Designing a minibinder for a NUDIX hydrolase

The target was a NUDIX hydrolase from Hyphomicrobiales.

Target sequence: MPKQKKSPSKSKAGKKALRKILRQVASLPLRKSKEGKIEVLLVTSRETRRWIIPKGWPMKGKKQHEAAAIEAEEEAGVIGNTGKKAIGYYFYDKRRASGQVELCRVSVYLLTAVRELDNWPEKNQRDSRWVSTEIAAEMVQEFELAELIRNIGSIQHLSI

Starting binder: MEQLVKEVGAIKAAAKFDFRRAYNLAEAYPGHPDVRRLLDAALSTYIDISRVYQPLWRELDRERRRRGLGPPPQ

Predicted complex (target, then binder):
């Protein structure tokens, strides 16, 4: 259980703060329907209630794919087999409490052979939904994430 | 208010596209100082435009919520 998630911070009053791209990790949980179609699990973000995939900050002492798997469990109540290499990345605007906007690059790791838990830390904070890849691509706001979802079927050696 | 947010949103989208191209160039030419300067400029421009856009979008969202509507597109 994570104690408290910290985002990178520019805590000083920044007269000459350097602009940088923040980095996060995300999990893209997959399953097959009875008809053999690929479905993905989306969750709502806590602040804006937008449809996203589970994501969070890198964790000290953990590989990026391990951190992505932890976020899937904590945010969406799913566990499974996590790919060790990211299938790609996307960008989104991260809004700070200060009103500052920062750009975040999110590396995406597949989660397959998914099992769903009965209880998890954020069950009551987020909605979740299994949807087809076509519907999921329409529901997410980030162009690159939608394109990753649309192209899931082209991934070599994919085992769901 | 809808038209203003739509027009600023288009400007923001174009800046994001330019940033993505600059980012890809920086990956292809790591350590090249001119490419780094291009990326820094594109990132700064995108962030500055986003800071203009976000309050406008928020104001429209509040107006739409008062009317019982869903959020505006981002």
């Amino acid at each position: 259980m994570p104690k408290q998630k910290k985002s990178p911070s520019k805590s000083k009053a920044g007269k000459k703060a350097l602009r940088k791209i923040l980095r996060q990790v995300a999990s893209l949980p997959l399953r097959k329907s009875k008809e053999g179609k690929i479905e993905v699990l989306l969750v709502t973000s806590r602040e804006t209630r937008r449809w996203i995939i589970p994501k969070g900050w890198p964790m000290k002492g953990k590989k990026q794919h391990e951190a992505a798997a932890i976020e899937a469990e904590e945010e969406a109540g799913v566990i499974g087999n996590t790919g060790k290499k990211a299938i790609g990345y996307y960008f989104y605007d991260k809004r700070r409490a200060s009103g500052q906007v920062e750009l975040c690059r999110v590396s995406v790791y597949l989660l397959t052979a998914v099992r769903e838990l009965d209880n998890w830390p954020e069950k009551n904070q987020r909605d979740s939904r299994w949807v087809s890849t076509e519907i999921a691509a329409e529901m997410v706001q980030e162009f690159e994430l939608a394109e990753l979802i649309r192209n899931i079927g082209s991934i070599q050696h994919l085992s769901i | 208010m809808e038209q203003l947010v739509k027009e600023v949103g288009a400007i923001k989208a174009a800046a994001k596209f330019d940033f993505r191209r600059a980012y890809n160039l920086a990956e292809a030419y790591p350590g090249h100082p001119d490419v780094r300067r291009l990326l820094d400029a594109a990132l700064s421009t995108y962030i500055d435009i986003s800071r203009v856009y976000q309050p406008l979008w928020r104001e429209l969202d509040r107006e739409r919520r008062r009317r019982g509507l869903g959020p505006p597109p981002q």

Every structure and binding outcome described here was computed, with no experimental measurement behind it.

Step 1. Changing the binder's F to E at position 19 and P to L at position 71 gave a variant expected to be a weaker binder than the starting design, which remained the current lead. F19, on the binder's first helix, had rested against the target's I21, F91 and L103, while loop residue P71 had no steady partner. The variant could not be placed with confidence, plausibly because a carboxylate is costly to bury in such a greasy patch.

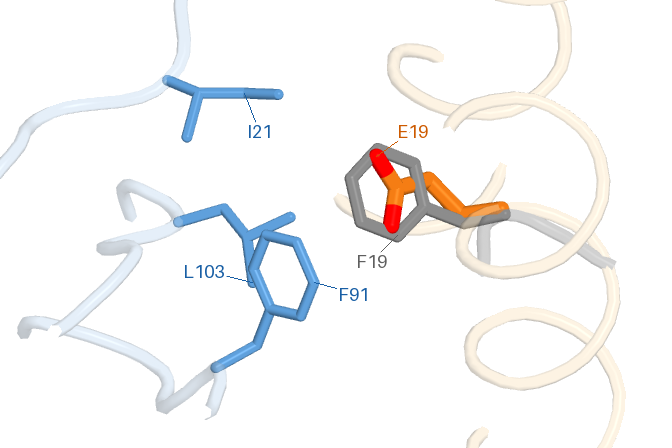
F to E at position 19, overlaid on the earlier pose, with the old side chain gray, the new one orange and target I21, F91 and L103 blue. The close-ups each come from a single predicted structure, whose polar contacts are dashed; the text goes by what most predictions agree on, which may be fewer bonds.

Step 2. With Y to Q at position 23 and S to M at position 50, the prediction was a weaker binder. The binder's Y23 had lain against target I21, Y89 and F91 and hydrogen-bonded to R23 and R105, while its S50, on the second helix, touched target V101. No reliable pose emerged, so either the lost ring or the bulkier methionine could have been responsible.

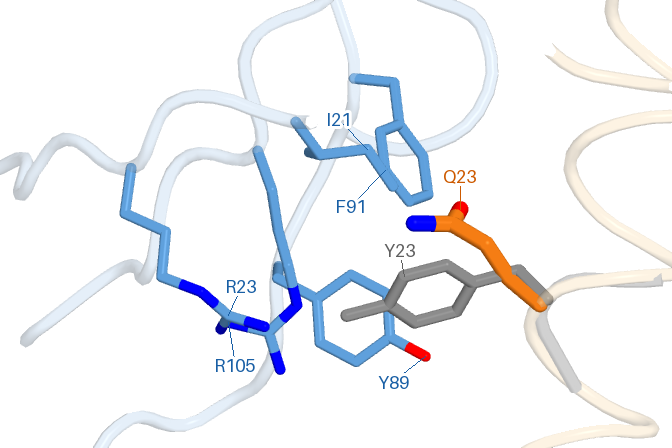
Y to Q at position 23, overlaid on the earlier pose, with target I21, R23, Y89, F91 and R105.

Step 3. The edits F to I at position 19 and Y to G at position 23 were expected to weaken binding. Together they removed the rings that had covered target I21 and F91, and the binder's placement became uncertain. Glycine may also have destabilized the helix.

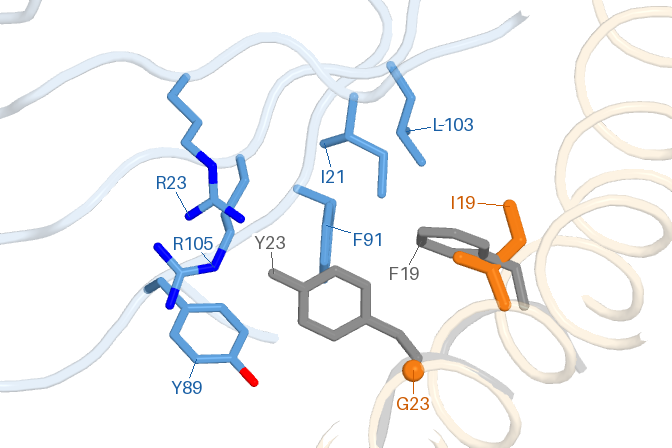
F to I at position 19 and Y to G at position 23, overlaid on the earlier pose near target I21, Y89, F91 and L103.

Step 4. K to D at position 16, paired with R to I at position 20, gave a predicted weaker binder. The binder's K16 had hydrogen-bonded to the backbone of target F91, and its R20 had leaned on that residue while forming a salt bridge with target E144. The variant had no dependable pose. Making this stretch more negative near E144 may have hurt, though neither edit was isolated.

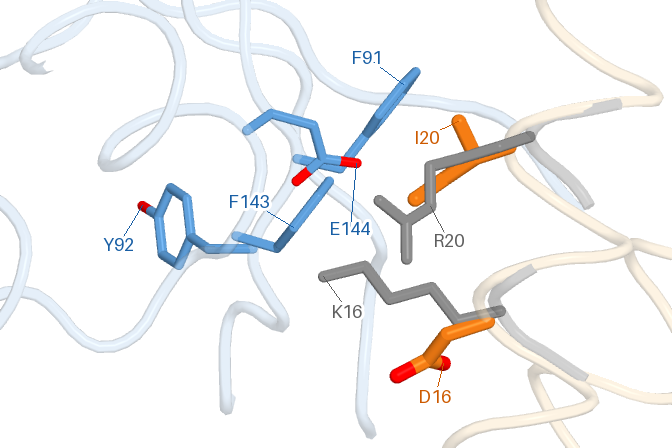
K to D at position 16 and R to I at position 20, overlaid on the earlier pose near target F91 and E144.

Step 5. A variant carrying L to Q at position 43 and Q to V at position 54 was expected to be a weaker binder. In the current lead, L43 nestled against target R19, I21 and L103, and Q54 hydrogen-bonded to target R95. With no trustworthy model of the complex, one could only infer that an amide suited the leucine's site poorly, or that valine's inability to hydrogen-bond mattered.

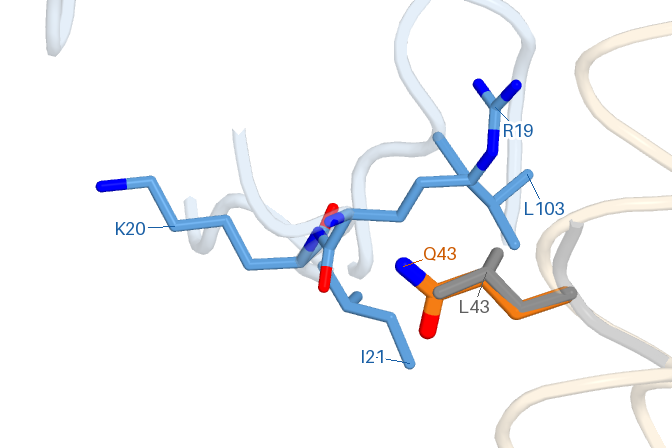
L to Q at position 43, overlaid on the earlier pose, with target R19, K20, I21 and L103.

Step 6. F to N at position 19, made alone, produced a predicted weaker binder. The convincing pose disappeared along with the ring that had covered target I21, F91 and L103. This tied the loss to position 19 and suggested that the patch needs a large nonpolar partner.

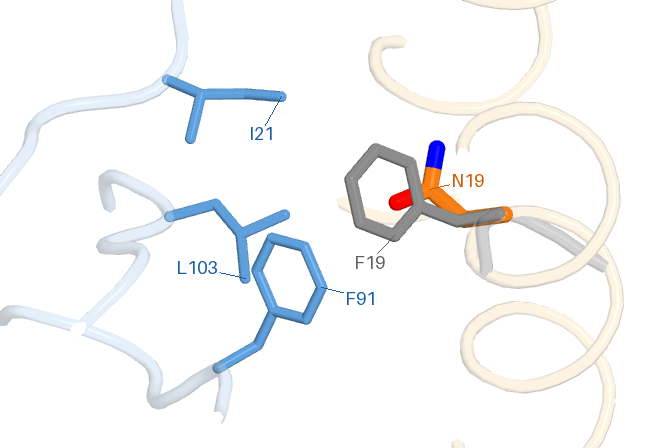
F to N at position 19, overlaid on the earlier pose, with target I21, F91 and L103.

Step 7. After E to D at position 27, the design was expected to bind more weakly. The binder's E27 had hydrogen-bonded to target Y89. Aspartate keeps the charge but is a methylene shorter, so it may have fallen short of the hydroxyl, although the variant's pose was too uncertain to confirm this.

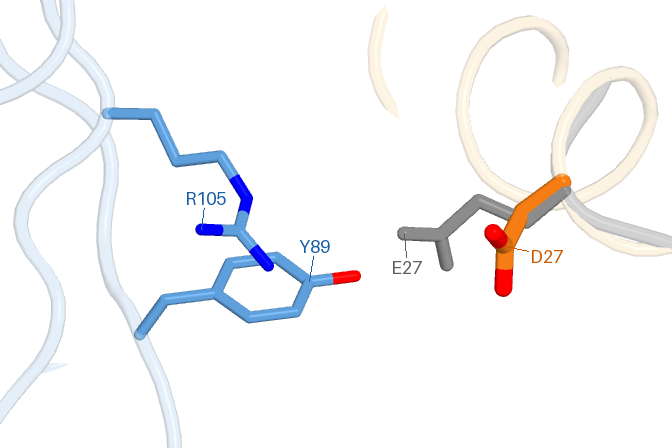
E to D at position 27, overlaid on the earlier pose, with target Y89 and R105.

Step 8. Combining E to F at position 27 with Q to A at position 74 gave an expected weaker binder. Phenylalanine cannot make glutamate's hydrogen bond to target Y89, and the binder's terminal Q74 had only grazed target R50 and Q141. Position 27 seemed the likelier cause, but there was no reliable complex to inspect.

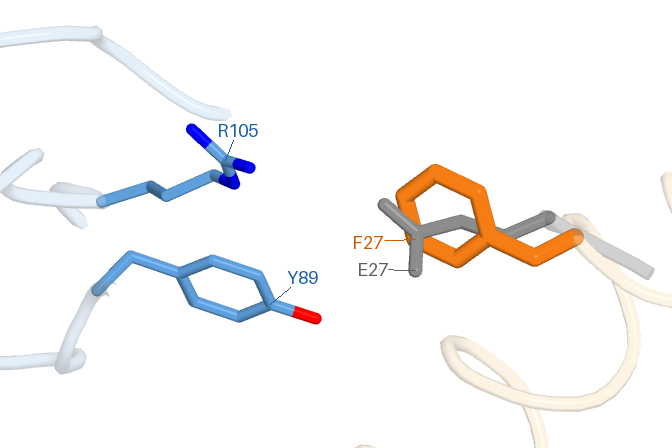
E to F at position 27, overlaid on the earlier pose, with target Y89 and R105.

Step 9. For Y to W at position 23 with N to T at position 24, weaker binding was predicted. The binder's N24 had hardly reached target Y89, whereas its Y23 had combined close packing with hydrogen bonds to target R23 and R105. The new placement was doubtful, perhaps because tryptophan, though aromatic, is larger and lacks tyrosine's hydroxyl.

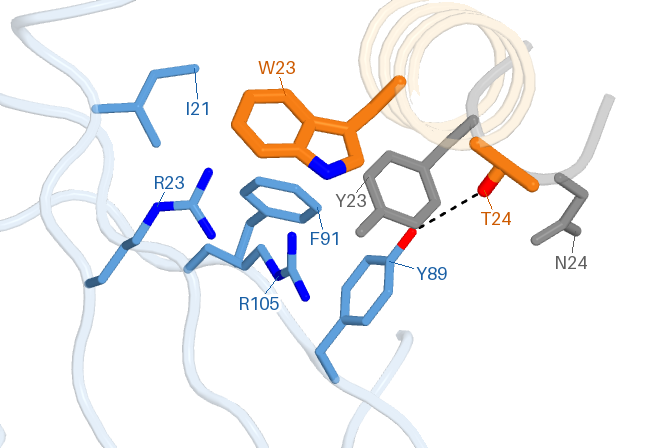
Y to W at position 23 and N to T at position 24, with target I21, R23, Y89, F91 and R105.

Step 10. Q to Y at position 54 was expected to make a far stronger binder. Glutamine had hydrogen-bonded to target R95; tyrosine instead lay against the target's strand residues D93, R95 and V101 and hydrogen-bonded to D93. A broad ring with a polar tip apparently suited this mixed surface, even though the binder's K16 lost its bond to the backbone of target F91. This variant became the current lead.

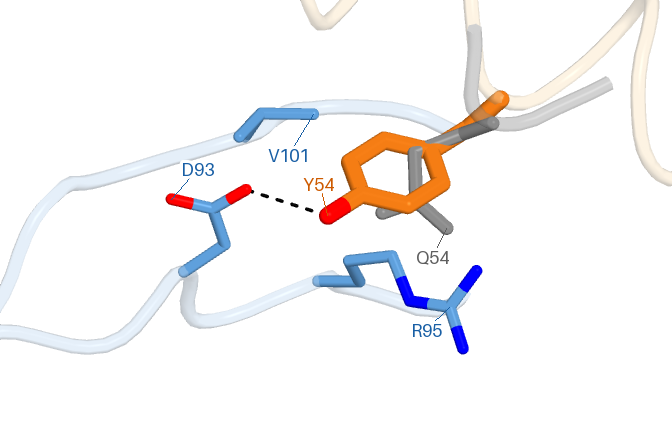
Q to Y at position 54, with target D93, R95 and V101.

Step 11. With F to M at position 19 and Y to F at position 46, the expectation was a far weaker binder than the current lead. Methionine removed the ring facing target I21, F91 and L103, and phenylalanine removed the hydroxyl that had bonded to target D93. Both edits look conservative, yet together they left no credible pose, and their effects could not be separated.

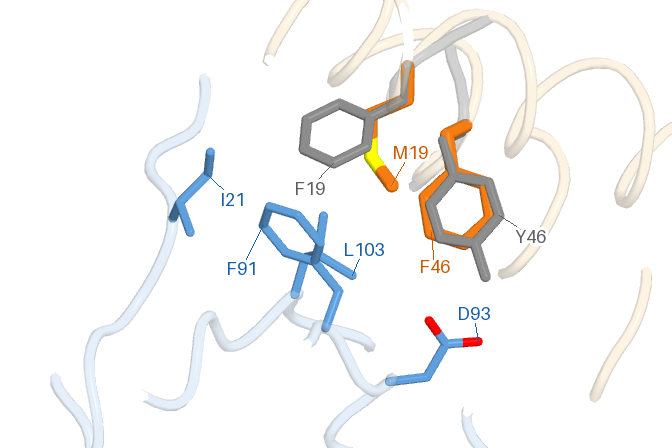
F to M at position 19 and Y to F at position 46, overlaid on the earlier pose near target I21, F91, D93 and L103.

Step 12. L to Q at position 43, this time with S to T at position 44, yielded a predicted far weaker binder. The binder's L43 had fitted against target R19, K20, I21 and L103, while its S44 only brushed R19. As in step 5, the complex became uncertain, which pointed to the shared glutamine without proving it responsible.

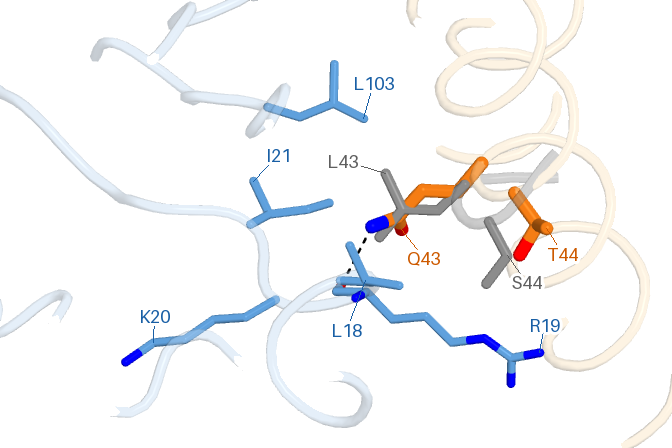
L to Q at position 43 and S to T at position 44, with target R19, K20, I21 and L103.

Step 13. A design with K to Y at position 16 and S to A at position 50 was expected to be a stronger binder, and both edits were carried forward. Lysine had by now only skimmed target F91 and L103, whereas tyrosine settled against F91 and E144 and hydrogen-bonded to the latter. Alanine touched target V101 more lightly than serine had. Elsewhere, the binder's R20 gained packing against target F91, and its E27 lost packing against target Y89. The new ring offered the readiest explanation, though it was not tested alone.

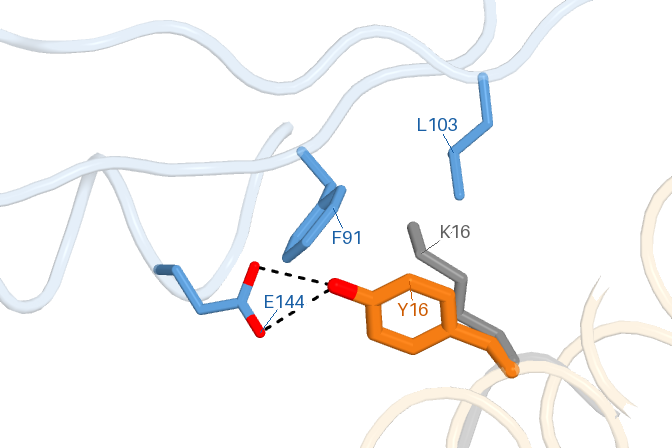
K to Y at position 16, with target F91, L103 and E144.

Step 14. Y to D at position 23 and S to D at position 44 were predicted to give a far weaker binder. The binder shifted to a different pose, in which its D44 formed a salt bridge with target R19 but its D23 scarcely reached target Y89. The new charge pair apparently could not make up for the tyrosine's lost packing against target I21, Y89 and F91 and its hydrogen bond to R105.

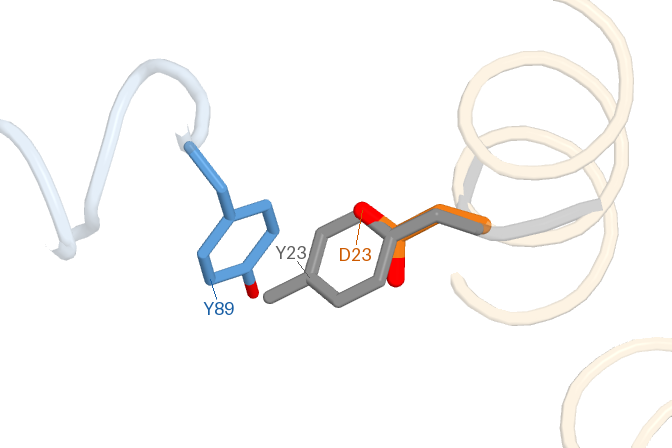
Y to D at position 23 beside target Y89, with the earlier binder overlaid on the variant's pose.

Step 15. R to E at position 51 and R to D at position 58 gave an expected stronger binder, which became the current lead. The binder's R51 had sat near target R19, and its R58 near target R95, each facing a like charge. The acids formed salt bridges with those same arginines, and E51 kept a hydrogen bond to the backbone of target V101. Replacing repulsion with attraction probably explained the pair's benefit, despite the binder's I47 losing its packing against target E102 and L103.

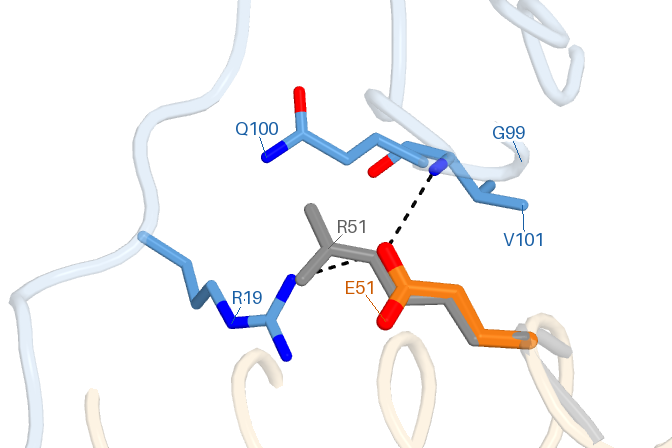
R to E at position 51, with target R19, G99, Q100 and V101.

Step 16. After Y to M at position 16 and Y to E at position 54, a weaker binder was expected. Methionine made only glancing contact with target F91 and L103 and lost the hydrogen bond to E144. Glutamate gained a salt bridge with target R95 but brought its charge close to D93, the tyrosine's former hydrogen-bond partner. That repulsion and the loss of both rings could all have contributed.

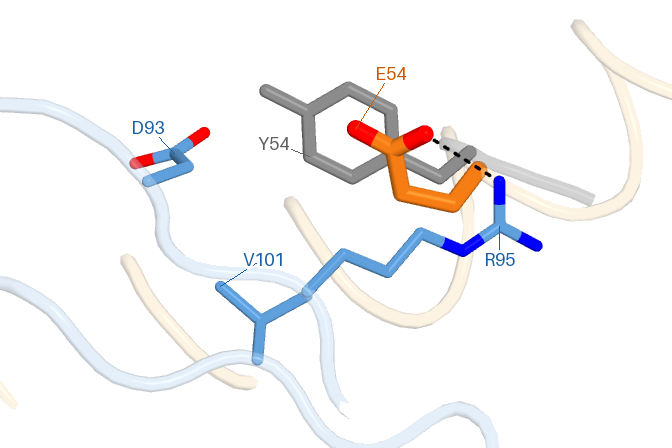
Y to E at position 54, with target D93, R95 and V101.

Step 17. R to V at position 20 with L to I at position 43 left predicted binding about the same, and the current lead was retained. Valine gave up the salt bridge to target E144, while isoleucine held on to target R19 and I21 but lost K20 and L103. New packing may have compensated, since the binder's D40 met target L18, and its Y46 and I47 met target L103.

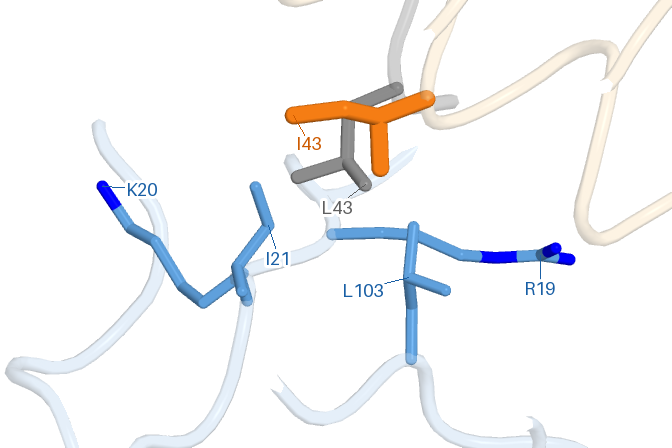
L to I at position 43, with target R19, K20, I21 and L103.

Step 18. The edits I to E at position 47 and Y to A at position 54 were expected to make a weaker binder. Glutamate kept isoleucine's contacts with target R19 and V101, and its additions included a salt bridge to R19 and a hydrogen bond to the backbone of L103. Alanine still touched target R95 but lost D93 and V101. Removing the tyrosine probably cost more than the glutamate returned.

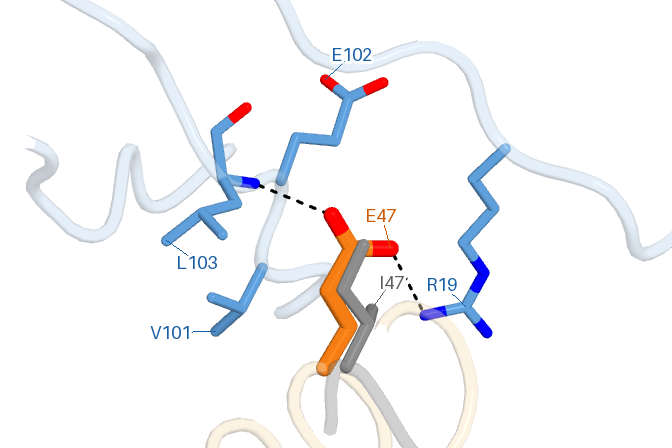
I to E at position 47, with target R19, V101, E102 and L103.

The best design overall came from step 15 and was expected to be a far stronger binder than the start, with a confidently predicted interface. It carried K to Y at position 16, S to A at position 50, R to E at position 51, Q to Y at position 54 and R to D at position 58.

Final binder: MEQLVKEVGAIKAAAYFDFRRAYNLAEAYPGHPDVRRLLDAALSTYIDIAEVYYPLWDELDRERRRRGLGPPPQ

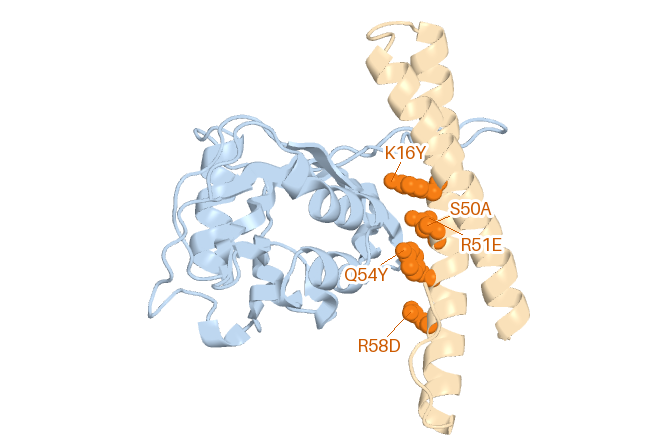
The whole final complex, with the target pale blue, the binder pale orange and the side chains that differ from the start as orange spheres.

On the binder's first helix, the predictions favored aromatic side chains over the target surface formed by I21, Y89, F91 and L103: phenylalanine at position 19, and tyrosines at 16 and 23 that also hydrogen-bonded to target E144 and R105, respectively. Around them, the binder's K12 paired with target D93, and glutamate was preferred to aspartate at 27, opposite target Y89. The salt bridge from binder R20 appeared dispensable, at least alongside isoleucine at 43.

On the second helix, they favored leucine or isoleucine at 43 and tyrosines at 46 and 54 directed at target D93, with Y54 the only gain traced to a single edit. Small side chains were accepted at 50, and acids at 48, 51 and 58 complemented the target's K16, R19 and R95. The predictions argued against arginines facing those basic residues, polar replacements at 19 or 43, and giving up the tyrosine at 23 or 54, even in variants that gained a salt bridge.